The target was a bacterial HEPN domain-containing protein. The site on it spanned helices and neighbouring loops, with exposed hydrophobic side chains lying among polar and charged ones.

Target sequence: MPDIDAARLFLTAGQRDLQALGNMLDAQAFPLEIFGFHAQQAVEKCLKSRLALAGREIPRSHNIRHLIVLLEEAGITADNLWDLVSLTAFAVQFRYESFEALDDDLDRPALFARIQGLVASCEGLLGE

The binder was an antibody Fv, starting from: VH: QVQLQQPGAELVKPGASVKLSCKASGYTFTEFNMHWVKQRPGRGLEWIGRIIPAVGAAAYNEKFKSKATLQVDKPSSTAYMQLSSLTSEDSAVYYCAREDIDYSSLFAYWGQGTTLTVSS VL: QAVVTQESALTTSPGETVTLTCRSSTGAVTRGNDPNWVQEKPDHLFTGLIGGTSNRNPGVPARFSGSLIGDKAALTITGGQTEDEAIYFCALVYNGRIVFGGGTKLTVL

In silico complex, binder last:
Amino acid sequence: MPDIDAARLFLTAGQRDLQALGNMLDAQAFPLEIFGFHAQQAVEKCLKSRLALAGREIPRSHNIRHLIVLLEEAGITADNLWDLVSLTAFAVQFRYESFEALDDDLDRPALFARIQGLVASCEGLLGE
Amino acid sequence: QVQLQQPGAELVKPGASVKLSCKASGYTFTEFNMHWVKQRPGRGLEWIGRIIPAVGAAAYNEKFKSKATLQVDKPSSTAYMQLSSLTSEDSAVYYCAREDIDYSSLFAYWGQGTTLTVSS
Amino acid sequence: QAVVTQESALTTSPGETVTLTCRSSTGAVTRGNDPNWVQEKPDHLFTGLIGGTSNRNPGVPARFSGSLIGDKAALTITGGQTEDEAIYFCALVYNGRIVFGGGTKLTVL
């Protein structure tokens, strides 16, 4: 059975993470690990929202690969999501100290736009 | 099968630098963080630092901030640690170890270690 | 700076239960310290056993369990085997930094 209430709760959480990302595009103002954490959380929440809409059990996993596999097992096309699996590296390390300076090569505007598209797709599925 | 492949040994002179490698296979290299660990005989383990391969950013144990530099090469799925201004105190076995987030495991998989000998 | 303390050596027998402990100089060990346990066997063979206090890594035998006991992290080997003779390290996290204990040499006689 689709769980519309759970899907909306996950989407709302993902929208909050997306809003945070939009305010963190300046790499000099915001540490990489904080931006990366919210990026990972936004994607995780969107995938969990889609699993809830498919009536699937929602794992407690932060592993994006695992969530994509579960979507595919539910018959949901996920071919365009595999580029996001590397965000898993940002999960849970944000309970720890900031990473120290090397110039990172993360394109924050591009990643923000990518995640904005994912959130918009989830909004469409819920009639938002 | 996750594997972390390290050279068995390196012999270097005091004052030089060395770049130790850790070639990863059996998983998507950028998905999980990599740690480096030092072991001297009879002295246990010391955590050197952690690198995020997706972006190349690293965090260090304060003791090693002026000694070690962590890097990655994404196309070859290889993590590197450069050690500078080598002294006899740097003679040790050095390991890479990969995290596994689903078990909150900091050191789930280990390389076999590289024995570094700093000798005049 | 935080010091992580383990028993230097313990002896057990096949079939017996043994518990190794991991103490923090800063106070009680909590889940926030993310206790991890690692096994070293001869020829530098390291295996991650436990993460996040109690989560067994894939392929780790069920006789290994992690917990918090009193103010310490603990690794319990229930029904120990001769192959469990090894050095066991715990690691604790403090503000993103990782500190290893000195290691416990477990002898199985």

All structures and binding effects described here were computed, not measured in a laboratory. Numbering runs sequentially along each chain, and binder residues are labelled heavy or light. Each design was made from the best one so far, called the template.

## Design 1: Heavy A58T, light D34E

Heavy A58 in CDR-H2 shared a backbone hydrogen bond with target E100, while light D34 in CDR-L1 had no steady contact. The variant was predicted to associate far less readily than the template. It had no reliable placement on the target, so contacts could not explain the loss.

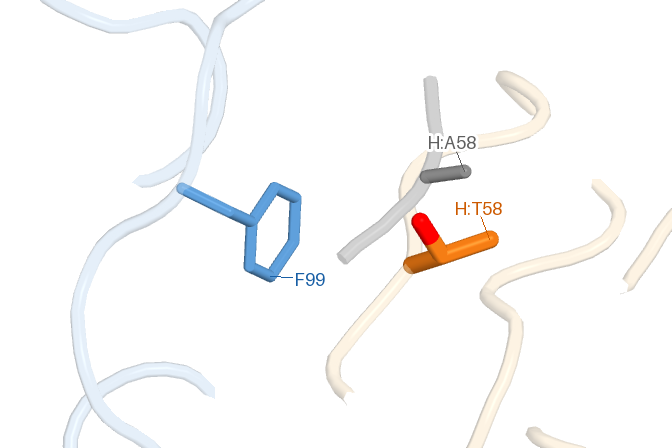
Heavy A58T with target F99, with the old side chain gray, the new one orange and the target blue. The close-ups each come from a single predicted structure, whose polar contacts are dashed; the text goes by what most predictions agree on, which may be fewer bonds.

## Design 2: Heavy I52F and V55I, light V93T

In CDR-H2, heavy I52 rested against target F90 and F99, and heavy V55 against target L32, F90 and L106. Light V93 had no regular partner. The predicted effect on binding was a large reduction. No convincing complex formed, perhaps because phenylalanine crowded a space that suited isoleucine.

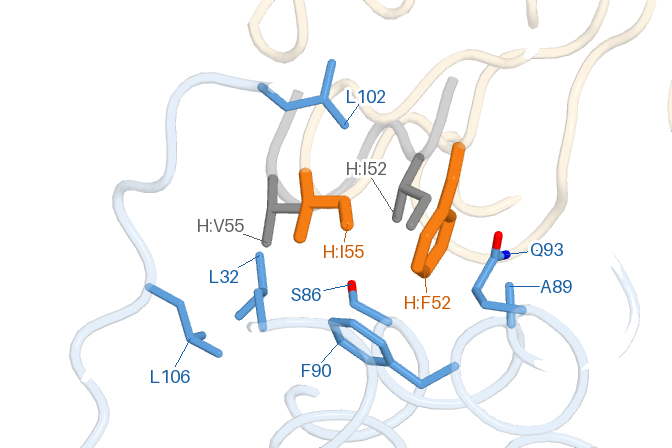
Heavy I52F and V55I with target L32, F90 and L106.

## Design 3: Heavy T30P and V55I, light R97N

Heavy T30 in CDR-H1 hydrogen-bonded to target S86, heavy V55 sat on the hydrophobic patch around target F90, and light R97 made no lasting contact. What the replacements did to predicted binding was essentially nothing, and the template stayed.

Proline lost the hydrogen bond and only grazed target S86 and A89, while isoleucine kept target L32 and F90 but not L106. New packing elsewhere, against target S61, H62 and A89, may have offset those losses.

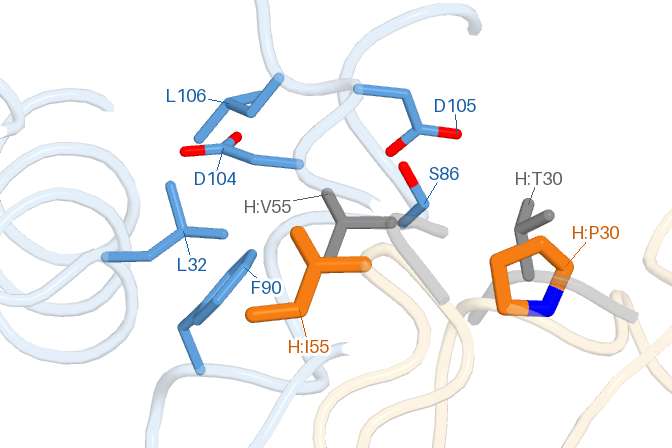
Heavy T30P and V55I with target L32, S86 and F90.

## Design 4: Heavy T30I and F32W

Heavy T30 bonded to target S86, and nearby heavy F32 brushed target N63, T88 and A89. This variant was expected to associate much less readily than the template, and its position was uncertain. Since Design 3 had tolerated losing the same hydrogen bond, the bulky tryptophan seemed the likelier cause.

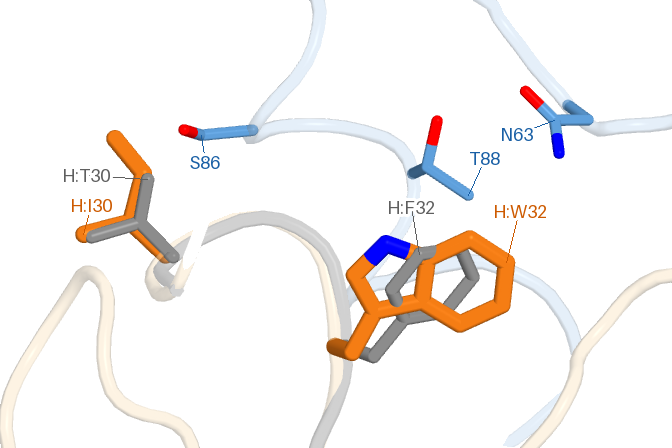
Heavy T30I and F32W with target N63, S86 and T88.

## Design 5: Heavy T28N and N33H, light N95D

In CDR-H1, heavy T28 hydrogen-bonded to target R65 and heavy N33 to the backbone of target A89. Light N95 skimmed target Y96 and E97. The computed effect was a steep drop in binding, with no settled complex. Hydrogen bonds depend on reach and angle, so even polar substitutes may have broken them.

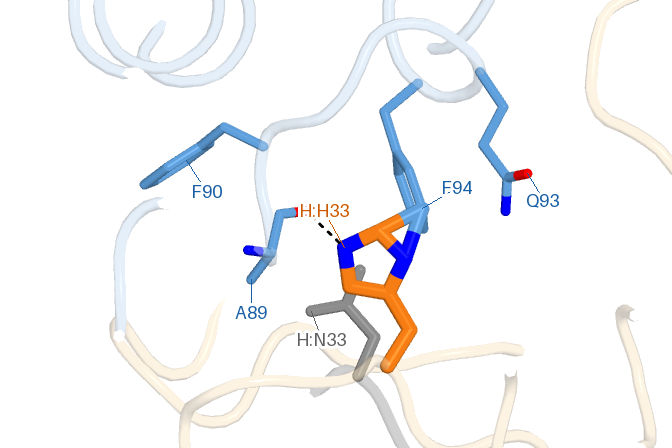
Heavy N33H with target A89, F90, Q93 and F94.

## Design 6: Heavy V55K and A59H

Heavy V55 touched target L32, F90 and L106, and heavy A59 lay against target F99. What this pair did to modelled binding was reduce it sharply. No dependable arrangement emerged, and the cost of burying a charged lysine among hydrophobic residues was one plausible reason.

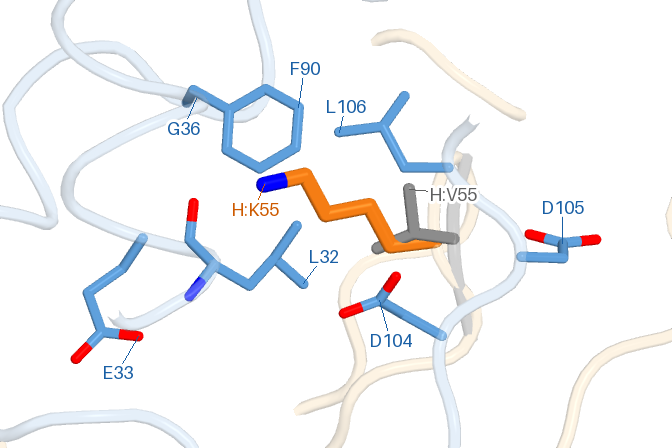
Heavy V55K with target L32, F90 and L106.

## Design 7: Heavy E31W and A57W

Heavy E31 in CDR-H1 formed a salt bridge with target R65, leaned on V85 and shared a backbone hydrogen bond with A89. Heavy A57 touched target F99. The variant was predicted to associate far less readily than the template and could not be placed reliably. Tryptophan cannot make the salt bridge, and either large ring may have lacked room.

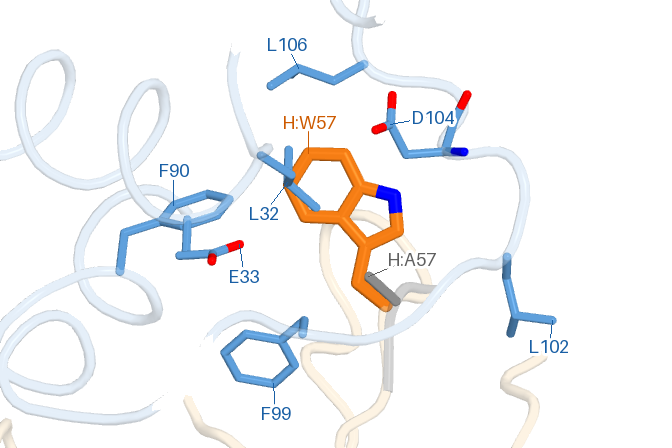
Heavy A57W with target L32, F90 and F99.

## Design 8: Heavy V55R and G56F

Heavy V55 occupied the hydrophobic patch, while heavy G56 just reached target L102. Judged against the template, the predicted effect was a large loss of binding. The complex was ill defined, possibly because arginine brought charge to the patch or because the loop needed glycine's flexibility.

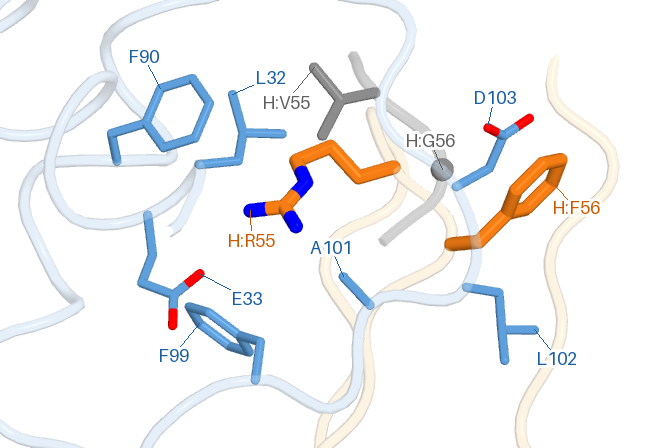
Heavy V55R and G56F with target L32, F90 and L102.

## Design 9: Heavy V55R, light N95Y

Heavy V55 met target L32, F90 and L106, and light N95 in CDR-L3 lightly touched target Y96 and E97. What these replacements did to expected binding was cut it severely, leaving no clear placement. Every design with a positive charge at heavy 55 had now fared badly, suggesting a hydrophobic preference, though none tested it alone.

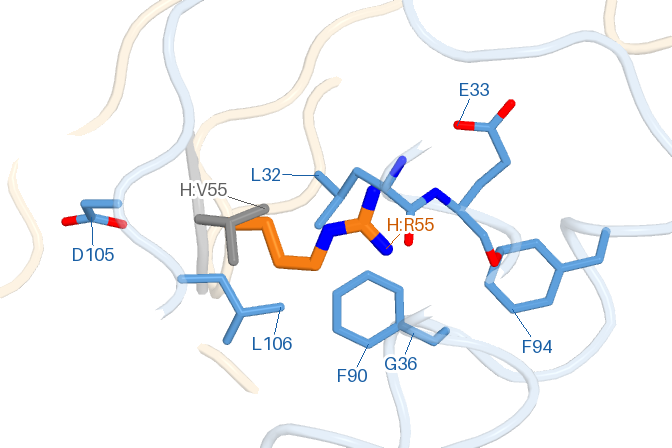
Heavy V55R with target L32, F90 and L106.

## Design 10: Heavy A54F, light D34Y

Heavy A54 in CDR-H2 only grazed target S86 and D105, and light D34 had no steady partner. The variant was predicted to associate far more readily and became the new template.

The phenylalanine settled against target S86 and F90, and the tyrosine against target F94. CDR-H3 also gained contacts with target S61 and H62. Both rings probably covered hydrophobic surface that the shorter residues had left open, although their contributions could not be separated.

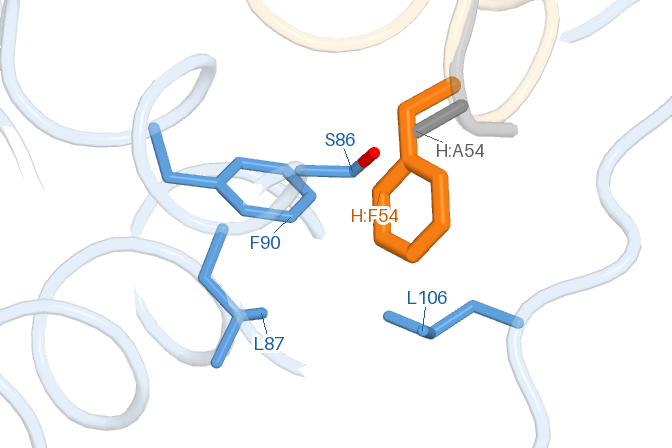
Heavy A54F with target S86, L87, F90 and L106.

## Design 11: Heavy E31Y and D102K

Heavy E31 held the salt bridge to target R65, while heavy D102 in CDR-H3 hydrogen-bonded to target S61 and the backbone of H62. The modelled effect on binding, against the new template, was a large reduction. No trustworthy complex appeared, plausibly because neither replacement could reproduce the bonds of a carboxylate.

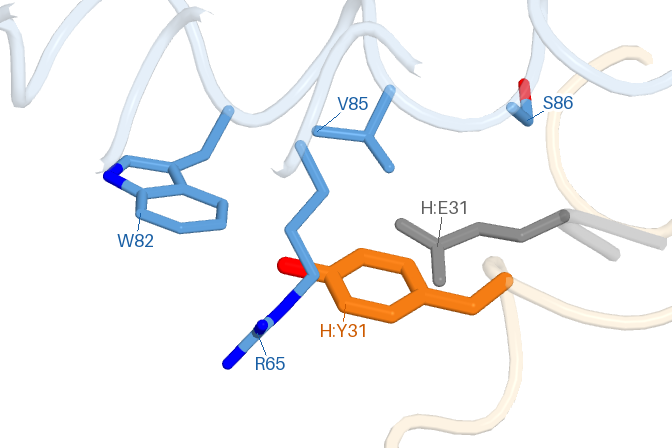
Heavy E31Y with target R65, W82 and V85.

## Design 12: Heavy T30N and I101H, light G96K

Heavy T30 bonded to target S86, and heavy I101 in CDR-H3 nestled among target H62, N63, T88, A91 and V92. Light G96 shared a backbone hydrogen bond with target R95. What the variant did to predicted binding was lower it greatly, with no firm docking position. Histidine may have fitted the pocket poorly, or losing glycine may have strained CDR-L3.

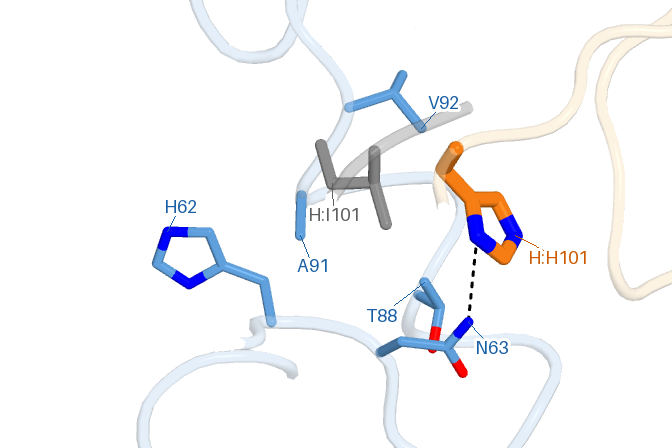
Heavy I101H with target H62, T88, A91 and V92.

## Design 13: Heavy N33L, light Y34L

Heavy N33 lay against target A89 and hydrogen-bonded to its backbone, while light Y34 rested on target F94. The variant was expected to associate much less readily than the template. Its placement was unresolved, but leucine offers neither a side-chain hydrogen bond nor an aromatic face, and either loss could have mattered.

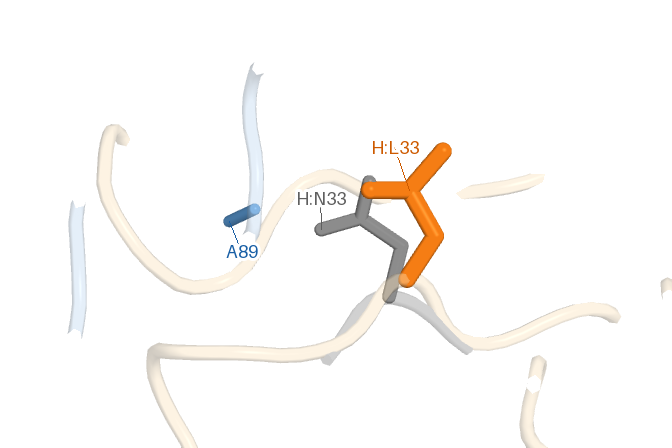
Heavy N33L with target A89.

## Design 14: Heavy I101V, light G32S

Heavy I101 filled the pocket lined by target H62, N63, T88, A91 and V92. Light G32 in CDR-L1 had no consistent contact. The predicted effect on binding was an improvement, and both replacements entered the template.

Valine kept the same partners despite being a carbon smaller, and serine found none. An easier fit or a steadier light-chain loop was possible, but the contacts did not explain the gain.

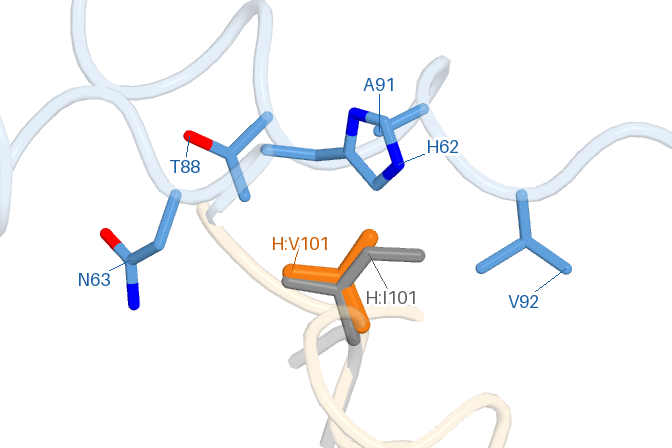
Heavy I101V with target H62, T88, A91 and V92.

## Design 15: Heavy N33L and F54Q, light Y34L

In this template, heavy N33 and light Y34 hydrogen-bonded to the target backbone at A89 and Q93 respectively. Heavy F54 covered target S86, F90 and L106. What the replacements did to computed binding was reduce it drastically, and no credible complex remained. The leucine pair had already fared badly in Design 13, so glutamine could not be singled out.

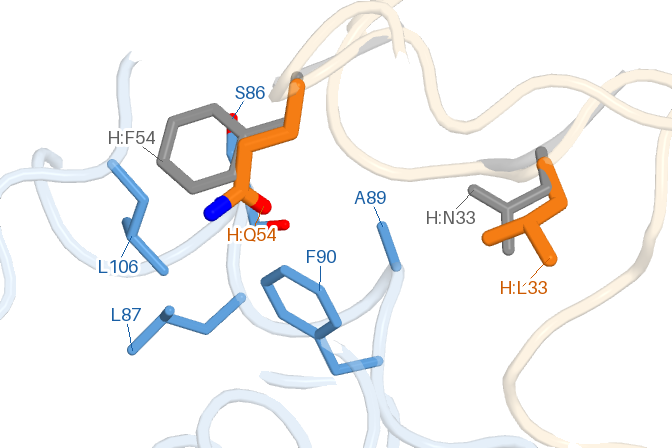
Heavy N33L and F54Q with target S86, A89, F90 and L106.

## Design 16: Heavy F29L, light R31T and R97Q

Heavy F29 in CDR-H1, light R31 in CDR-L1 and light R97 in CDR-L3 all lacked steady target contacts. The variant was predicted to associate more readily and became the template.

The new residues found no regular partners either. Heavy R50 even lost a salt bridge to target E97, and heavy V101 its contact with target N63, so the contacts left the gain unexplained. Shedding positive charge or subtly reshaping the loops may have helped.

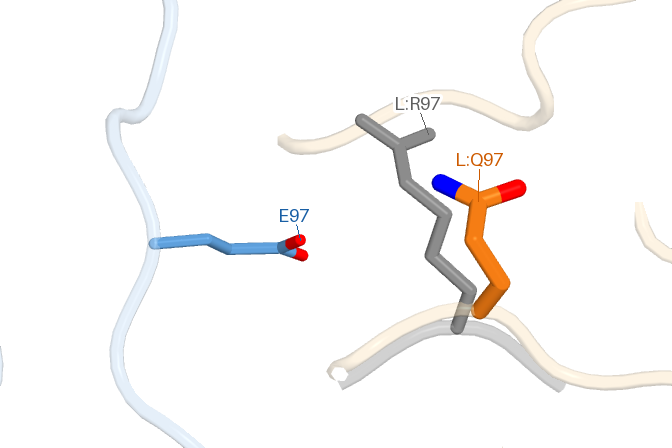
Light R97Q with target E97.

## Design 17: Heavy R50E and F54M

Heavy R50 in CDR-H2 now had no stable partner, while heavy F54 lay against target S86, F90 and L106. The predicted effect on binding was a reduction, and the template was kept.

Glutamate gained a salt bridge to target R95 and touched F99. Methionine met target S86 and L87 but gave up F90 and L106, and heavy V101 lost target H62. The lost aromatic packing may have outweighed the new charge pair.

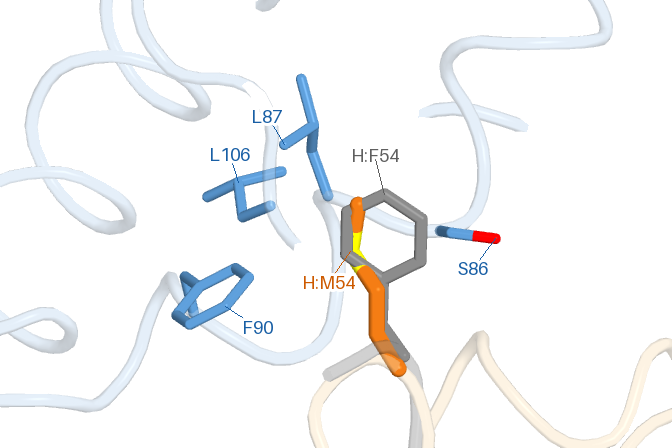
Heavy F54M with target S86, L87, F90 and L106.

## What this target wants

Design 16 was the best overall, with far better predicted binding than the start. It carried heavy F29L, A54F and I101V, and light R31T, G32S, D34Y and R97Q.

Final sequence: VH: QVQLQQPGAELVKPGASVKLSCKASGYTLTEFNMHWVKQRPGRGLEWIGRIIPFVGAAAYNEKFKSKATLQVDKPSSTAYMQLSSLTSEDSAVYYCAREDVDYSSLFAYWGQGTTLTVSS VL: QAVVTQESALTTSPGETVTLTCRSSTGAVTTSNYPNWVQEKPDHLFTGLIGGTSNRNPGVPARFSGSLIGDKAALTITGGQTEDEAIYFCALVYNGQIVFGGGTKLTVL

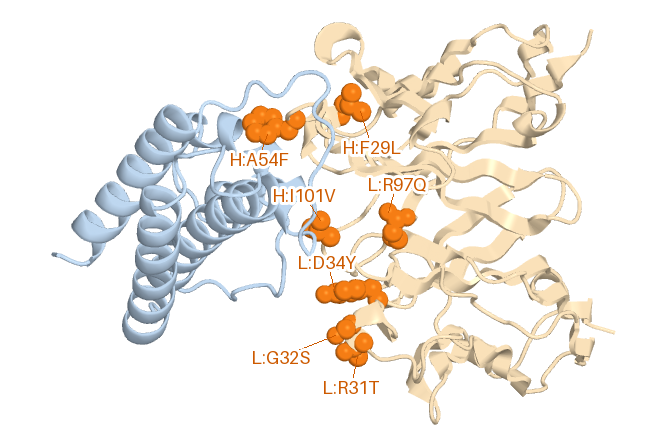
The final complex, with the target pale blue, the binder pale orange and side chains that differ from the start as orange spheres.

Because replacements always came in groups, single-position lessons remained inferences. The predictions favored aromatic rings at heavy 54 and light 34, facing target F90 and F94 respectively. They also favored modest aliphatic side chains at heavy 52 and 55 on the patch of target L32, F90 and L106, and at heavy 101 beside target A91 and V92.

Around that packing, the favored designs kept acidic residues at heavy 31 for target R65 and at heavy 102 for target S61 and H62, along with small polar residues at heavy 28, 30 and 33. The predictions argued against positive charge at heavy 55, removing those acidic anchors, and forcing large rings into positions that already fitted the target.